# Tuning a minibinder against the Grb14 Ras-associating domain

The Ras-associating domain of mouse growth factor receptor-bound protein 14 (Grb14) offers a binder an exposed strand edge, with a hydrophobic patch and several charged side chains nearby. Our 78-residue minibinder starts out pairing its own strand with that edge and laying its third helix alongside.

Target sequence: KKQVIKVYSEDETSRALEVPSDITARDVCQLLILKNHYVDDNSWTLFEHLSHIGLERTVEDHELPTEVLSHWGVEEDNKLYLRKNYA

Starting binder: QVARLDIVPMKDPEKDAEFARVKDLAKKEPPSAEDRRAGIILLKRFLRNVLGVEKEISDADAERLLKHIGFLLRRRAQ

Predicted starting complex, target first:
């Protein structure tokens, strides 16, 4: 089953992706690296930005972004960001 | 202003000690019911007092974030 997810870049532009419901965060990163013509490396990471509490966290490679989104309330302005994680 | 949740030690020893208590509870897998409740309370306090999160945090969000901290701690051990 497929789902649409929206992923933002640091400049606040976004891409809507139609993806399998069981896609991993790592695979989403790889799709976006390809679509954006970025240099592929393992530092590209999804971040969950919880606007309603002012907090963000890394979405780990094994997590399902579709499952992450499922926890979001309708009126919560939460976002997924693709960023480099230099650690 | 967005605070990033991670497991990096904090420079301020008092804040780092408060974070250490949260980490100790996050390491418990599975937690007892008492430890689960204590972890939720301590994480909310940490987020409010140390990270400056001003908005109300639900128990569900706190528990999901506590589990994430636990995951990061276990990954570090590998």
């Amino acid at each position: 089953k497929k789902q649409v997810i929206k992923v933002y870049s640091e400049d606040e532009t976004s891409r809507a992706l139609e993806v399998p419901s069981d896609i991993t965060a790592r695979d989403v990163c790889q799709l976006l690296i390809l679509k954006n013509h970025y240099v592929d490396d393992n530092s590209w990471t999804l971040f969950e930005h919880l606007s309603h509490i002012g907090l963000e966290r890394t979405v780990e490679d094994h997590e399902l972004p579709t499952e992450v989104l499922s926890h979001w309330g309708v009126e919560e302005d939460n976002k997924l960001y693709l960023r480099k994680n230099y650690a | 202003q967005v605070a990033r949740l991670d497991i990096v030690p904090m420079k301020d020893p008092e804040k780092d000690a408060e974070f250490a208590r949260v980490k100790d509870l996050a390491k418990k897998e599975p937690p007892s019911a008492e430890d689960r409740r204590a972890g939720i309370i301590l994480l909310k306090r940490f987020l409010r007092n140390v990270l400056g999160v001003e908005k109300e945090i639900s128990d569900a969000d706190a528990e999901r974030l506590l589990k994430h901290i636990g995951f990061l701690l276990r990954r570090r051990a590998q």

Every structure and ranking here comes from computation, with no affinity measured. Each candidate mutates the baseline, meaning the best binder so far, and is compared with it.

1. Problem: Binder R64, in the third helix, forms a salt bridge with target E48 and packs against target H71, but sits near the target's positive R57. What does R64N do? Solution: It ranks about the same, and the baseline stays. N64 only grazes target E76, while the pose shifts and binder R4 and D6 gain hydrogen bonds to target T58. These may offset the lost salt bridge.

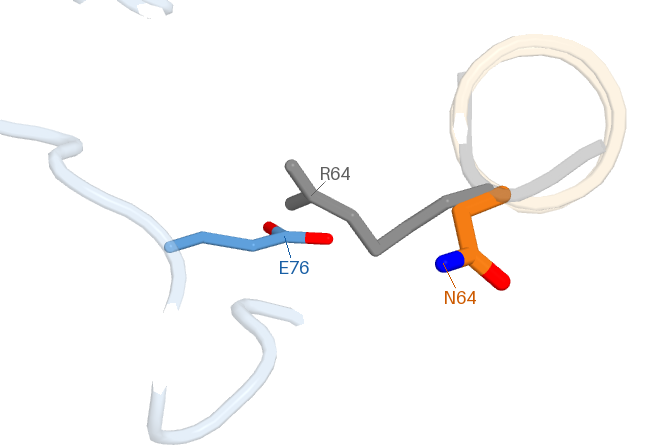
R64N near target E76, with the old side chain in gray (overlaid on the new pose), the new one in orange and the target in blue. In every panel, a dashed line is a polar contact in that particular model; the text goes by what most predictions agree on, which may be fewer bonds.

2. Problem: Binder H68, a turn further along, hydrogen-bonds to target R57 and rests against target R57 and E60. How does H68R fare? Solution: The ranking hardly moves, so H68 remains. Arginine forms a salt bridge with target E48 and touches target H71, but lies near target R57, so attraction and repulsion may roughly cancel.

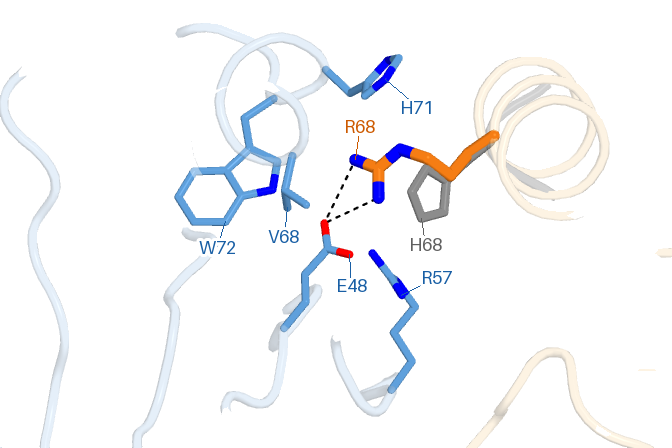
H68R among target E48, R57, V68, H71 and W72.

3. Problem: Binder loop residue K55 hydrogen-bonds to the backbone of target S51 and contacts target H52 and I53, while binder H68 meets target R57 and E60. What comes of K55Y+H68K? Solution: The pair probably ranks lower and is dropped. In a shifted pose, Y55 keeps only target I53, and K68 pairs with target E48 and touches target L50. The new salt bridge may not repay the lost hydrogen bonds, though the mutations cannot be judged separately.

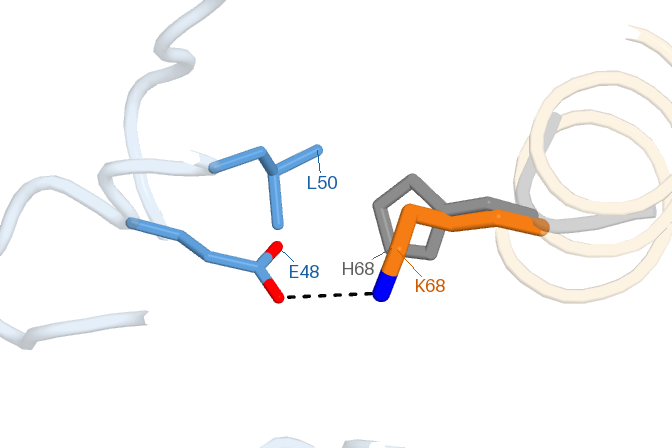
H68K beside target E48 and L50.

4. Problem: Binder V2, just before the strand, nestles against target H49, G54, L55 and E56. Binder V8, in a loop, has no lasting target contact. Where does V2I+V8G land? Solution: It ranks higher and becomes the baseline. I2 has the same neighbours, and G8 still has none on the target. The pose shifts, giving binder R4 and D6 hydrogen bonds to target T58 and parting binder R64 from target E48 and R57. Isoleucine may fill its site more fully, or glycine may relax the loop.

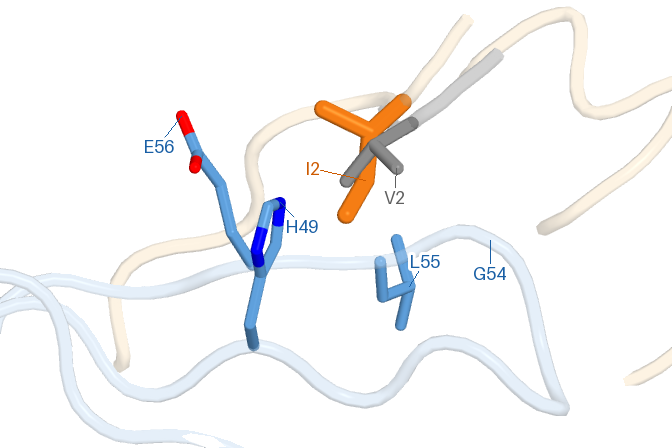
V2I against target H49, G54, L55 and E56.

5. Problem: Binder I41, in the second helix, makes no consistent contact with the target. Does I41A matter? Solution: This candidate outperforms the baseline in silico and replaces it. A41 is also off the interface, but binder D61 no longer sits near the similarly negative target E76. An indirect adjustment of helix packing is possible, though no direct contact explains the gain.

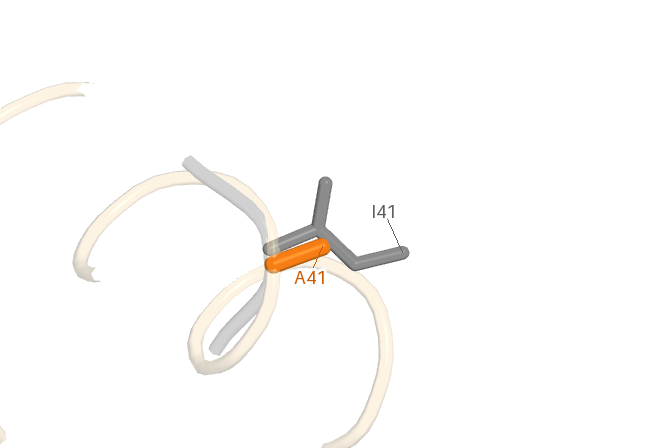
I41A, with no target residue near enough to draw.

6. Problem: Binder I2 lies against target H49, G54, L55 and E56. What happens with the reversal I2V? Solution: It ranks worse, so I2 stays. Valine reaches the same residues, but binder R4 loses its packing against target E56, and binder K55 its hydrogen bond to target H52. This isolates position 2 and suggests that isoleucine's extra carbon helps seat the binder.

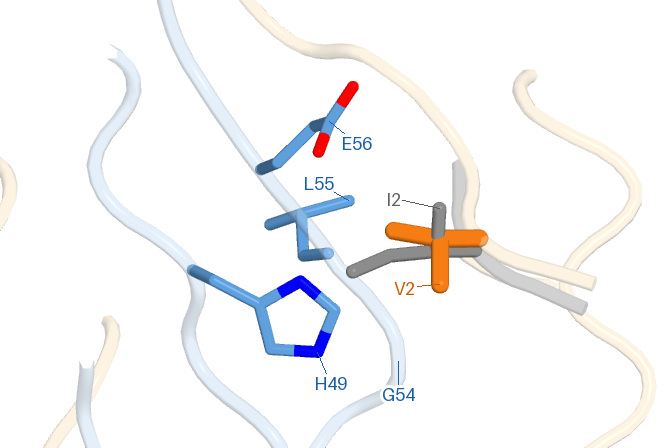
I2V against target H49, G54, L55 and E56.

7. Problem: Binder A60, in the third helix, has no regular partner on the target. What is the effect of A60E? Solution: The design ranks better, and the mutation is carried forward. The glutamate finds no steady partner either, but binder R64 and L65 now pack against target W72, and L65 also meets target L55. The benefit may come from how the helix settles.

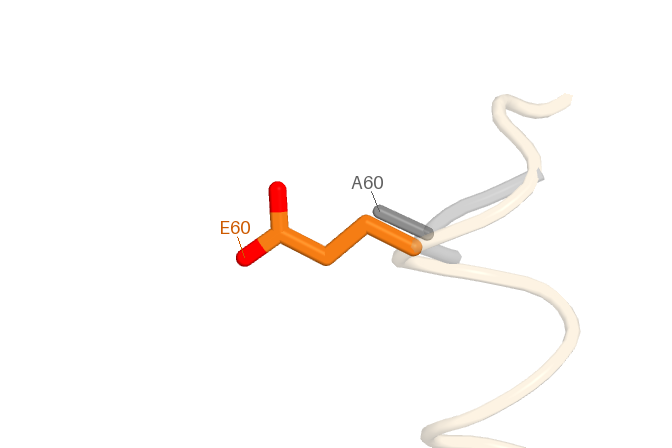
Binder mutation A60E, with no target residue in drawing range.

8. Problem: Binder I7, just past the strand, only brushes target R57. How does I7D compare? Solution: It ranks far lower and is discarded. D7 holds no stable target contact, binder R64 and L65 lose their packing against target W72, and binder H68 loses a hydrogen bond to target H71. Perhaps isoleucine supports the binder's own packing in a way that a charged side chain cannot.

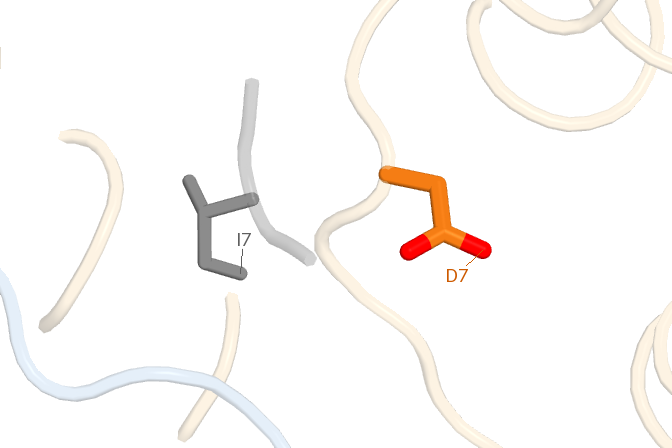
I7D, with no target residue close enough to show.

9. Problem: Binder K55 now hydrogen-bonds to the backbone of target S51 and H52 and leans on the latter. What does K55Y do alone? Solution: It ranks level with the baseline, which keeps K55. Tyrosine bonds to the backbone of target I53 and G54 instead and packs against I53, while binder L5 and I57 lose some packing. One way of holding this target loop seems to substitute for another.

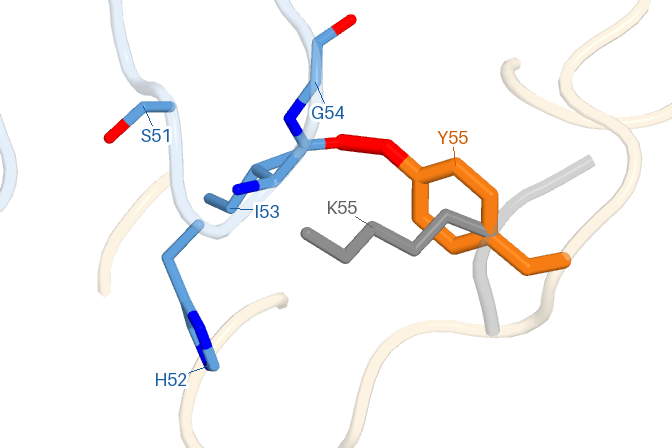
K55Y alongside target S51, H52, I53 and G54.

10. Problem: In the current baseline, binder H68 hydrogen-bonds to target E48 and H71, packing against both and against target V68 and W72. How does H68R fare in this setting? Solution: This time it underperforms in silico, and H68 stays. Arginine again bridges to target E48 and touches target H71 near the positive R57, but gives up the H71 hydrogen bond and much of the packing. Histidine apparently has more to lose now than it did at the start.

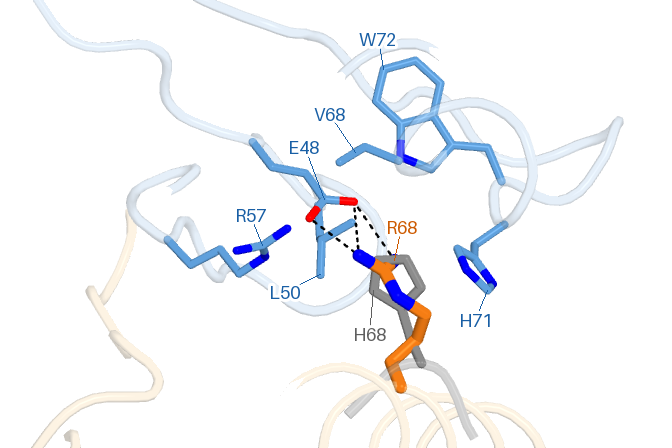
H68R surrounded by target E48, L50, R57, V68, H71 and W72.

11. Problem: Binder R64 now rests on target W72 and hydrogen-bonds to its backbone. What changes with R64K? Solution: The ranking is essentially unchanged, and R64 is retained. Lysine preserves both interactions, so either long, positive side chain seems to serve. Its added salt bridge to target E75 brings no evident advantage.

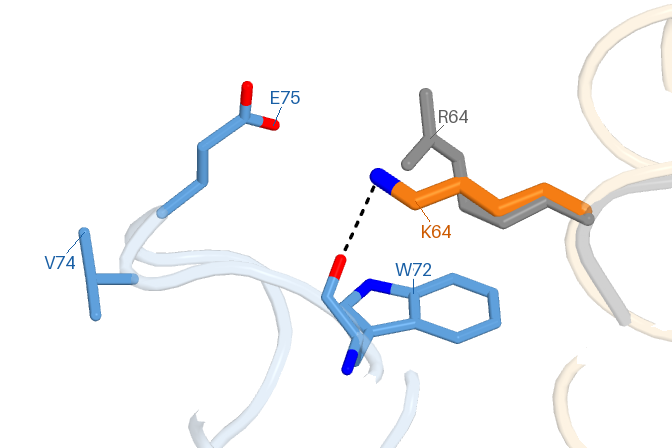
R64K near target W72, V74 and E75.

12. Problem: Binder A26, in the first helix, is off the interface, while binder H68 sits among target E48, V68, H71 and W72. What about A26I+H68Y? Solution: The candidate ranks lower and is set aside. I26 makes no steady target contact. Y68 hydrogen-bonds to target E48 and R57 and remains well surrounded, but binder K55 loses target H52 and binder L65 loses target L55. The larger ring may nudge the binder out of place, though A26I could also contribute.

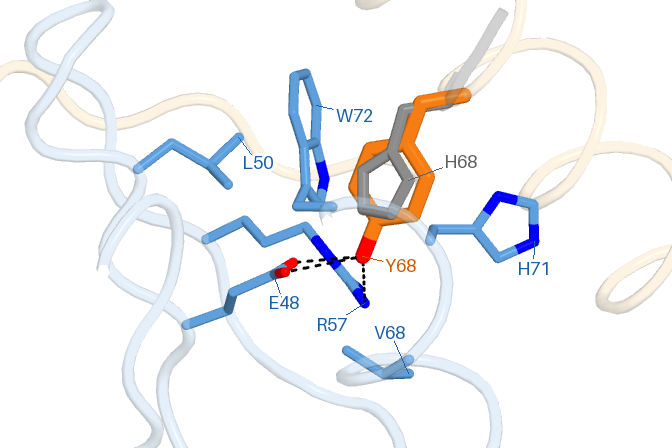
H68Y among target E48, L50, R57, V68, H71 and W72.

13. Problem: Binder L47, in the second helix, presses against target L55. What follows from L47A? Solution: It ranks far worse, leaving the baseline in place. Alanine no longer reaches the target. Binder L51 and V53 move onto target L55, but binder R4 and L5 lose packing along the strand. Leucine's bulk probably both covers the hydrophobic patch and braces the strand.

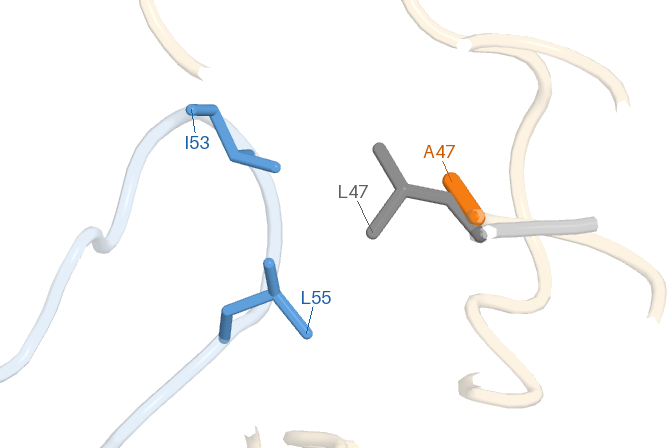
L47A opposite target I53 and L55.

14. Problem: Binder R64 holds target W72, and binder F71, on the same helix, lies against target E67 and H71. Where does R64D+F71H rank? Solution: Far lower, so neither mutation is kept. D64 loses target W72 and sits near the negative target E76. The new histidine hydrogen-bonds to target H71 but leaves target E67. Charge repulsion and reduced packing are both plausible causes, and this pair cannot separate them.

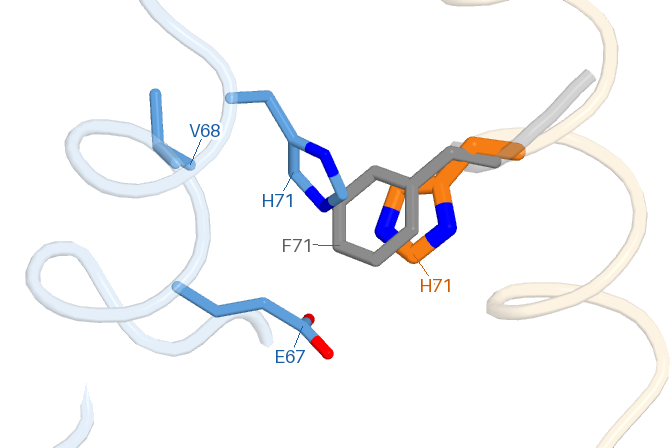
Binder mutation F71H beside target E67, V68 and H71.

15. Problem: Binder A3 pairs its backbone with target G54 and E56, and binder I7 lightly touches target R57. What does A3M+I7D yield? Solution: It underperforms by a wide margin in silico and is dropped. M3 keeps the pairing and adds contact with target L55, while D7 has no steady partner. The pose shifts, and binder R4 and D6 lose hydrogen bonds to target T58. I7D ranks far lower alone, making it the likely cause and leaving methionine's effect unknown.

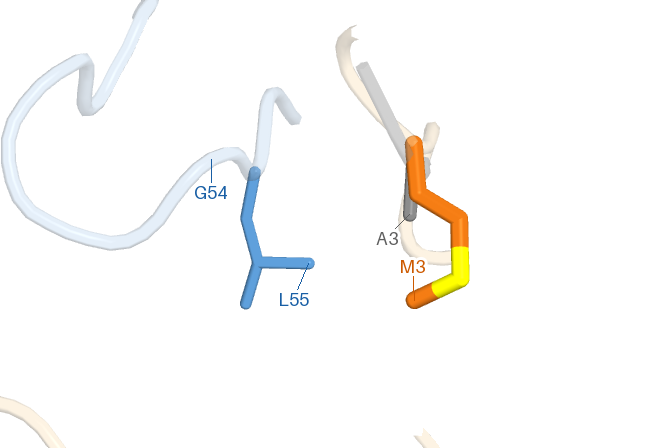
A3M next to target G54 and L55.

The best design carries V2I+V8G+I41A+A60E. It ranks far higher than the start, and its interface is predicted with confidence.

Final binder: QIARLDIGPMKDPEKDAEFARVKDLAKKEPPSAEDRRAGIALLKRFLRNVLGVEKEISDEDAERLLKHIGFLLRRRAQ

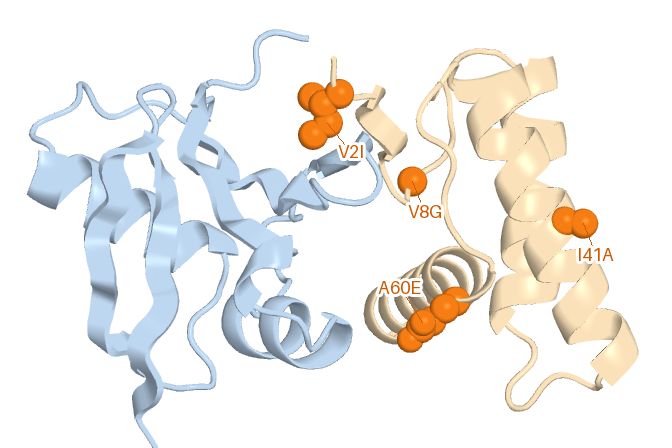
The final complex, with the target in pale blue, the binder in pale orange and the side chains that differ from the start as orange spheres.

The predictions favor a binder strand whose A3 and L5 pair with the target backbone at G54 and E56, and whose R4 and D6 hydrogen-bond to target T58. Around target L55 they favor substantial hydrophobic side chains, notably binder I2 and L47, joined by L5 and L65. Binder position 55 accepts lysine or tyrosine.

On the third helix, the preferred arrangement puts histidine at binder position 68, between target E48, H71 and W72, and arginine or lysine at 64. Binder F71 adds packing, while binder R75 and R76 pair with target E67 and E60. Away from direct contact, binder A41 and E60 are favored. The changes to avoid are shrinking binder positions 2 or 47, placing aspartate at 7 and, less certainly, putting an acid at 64 or a larger ring at 68. Trading a well-packed H68 for an arginine salt bridge is also predicted to be a poor exchange.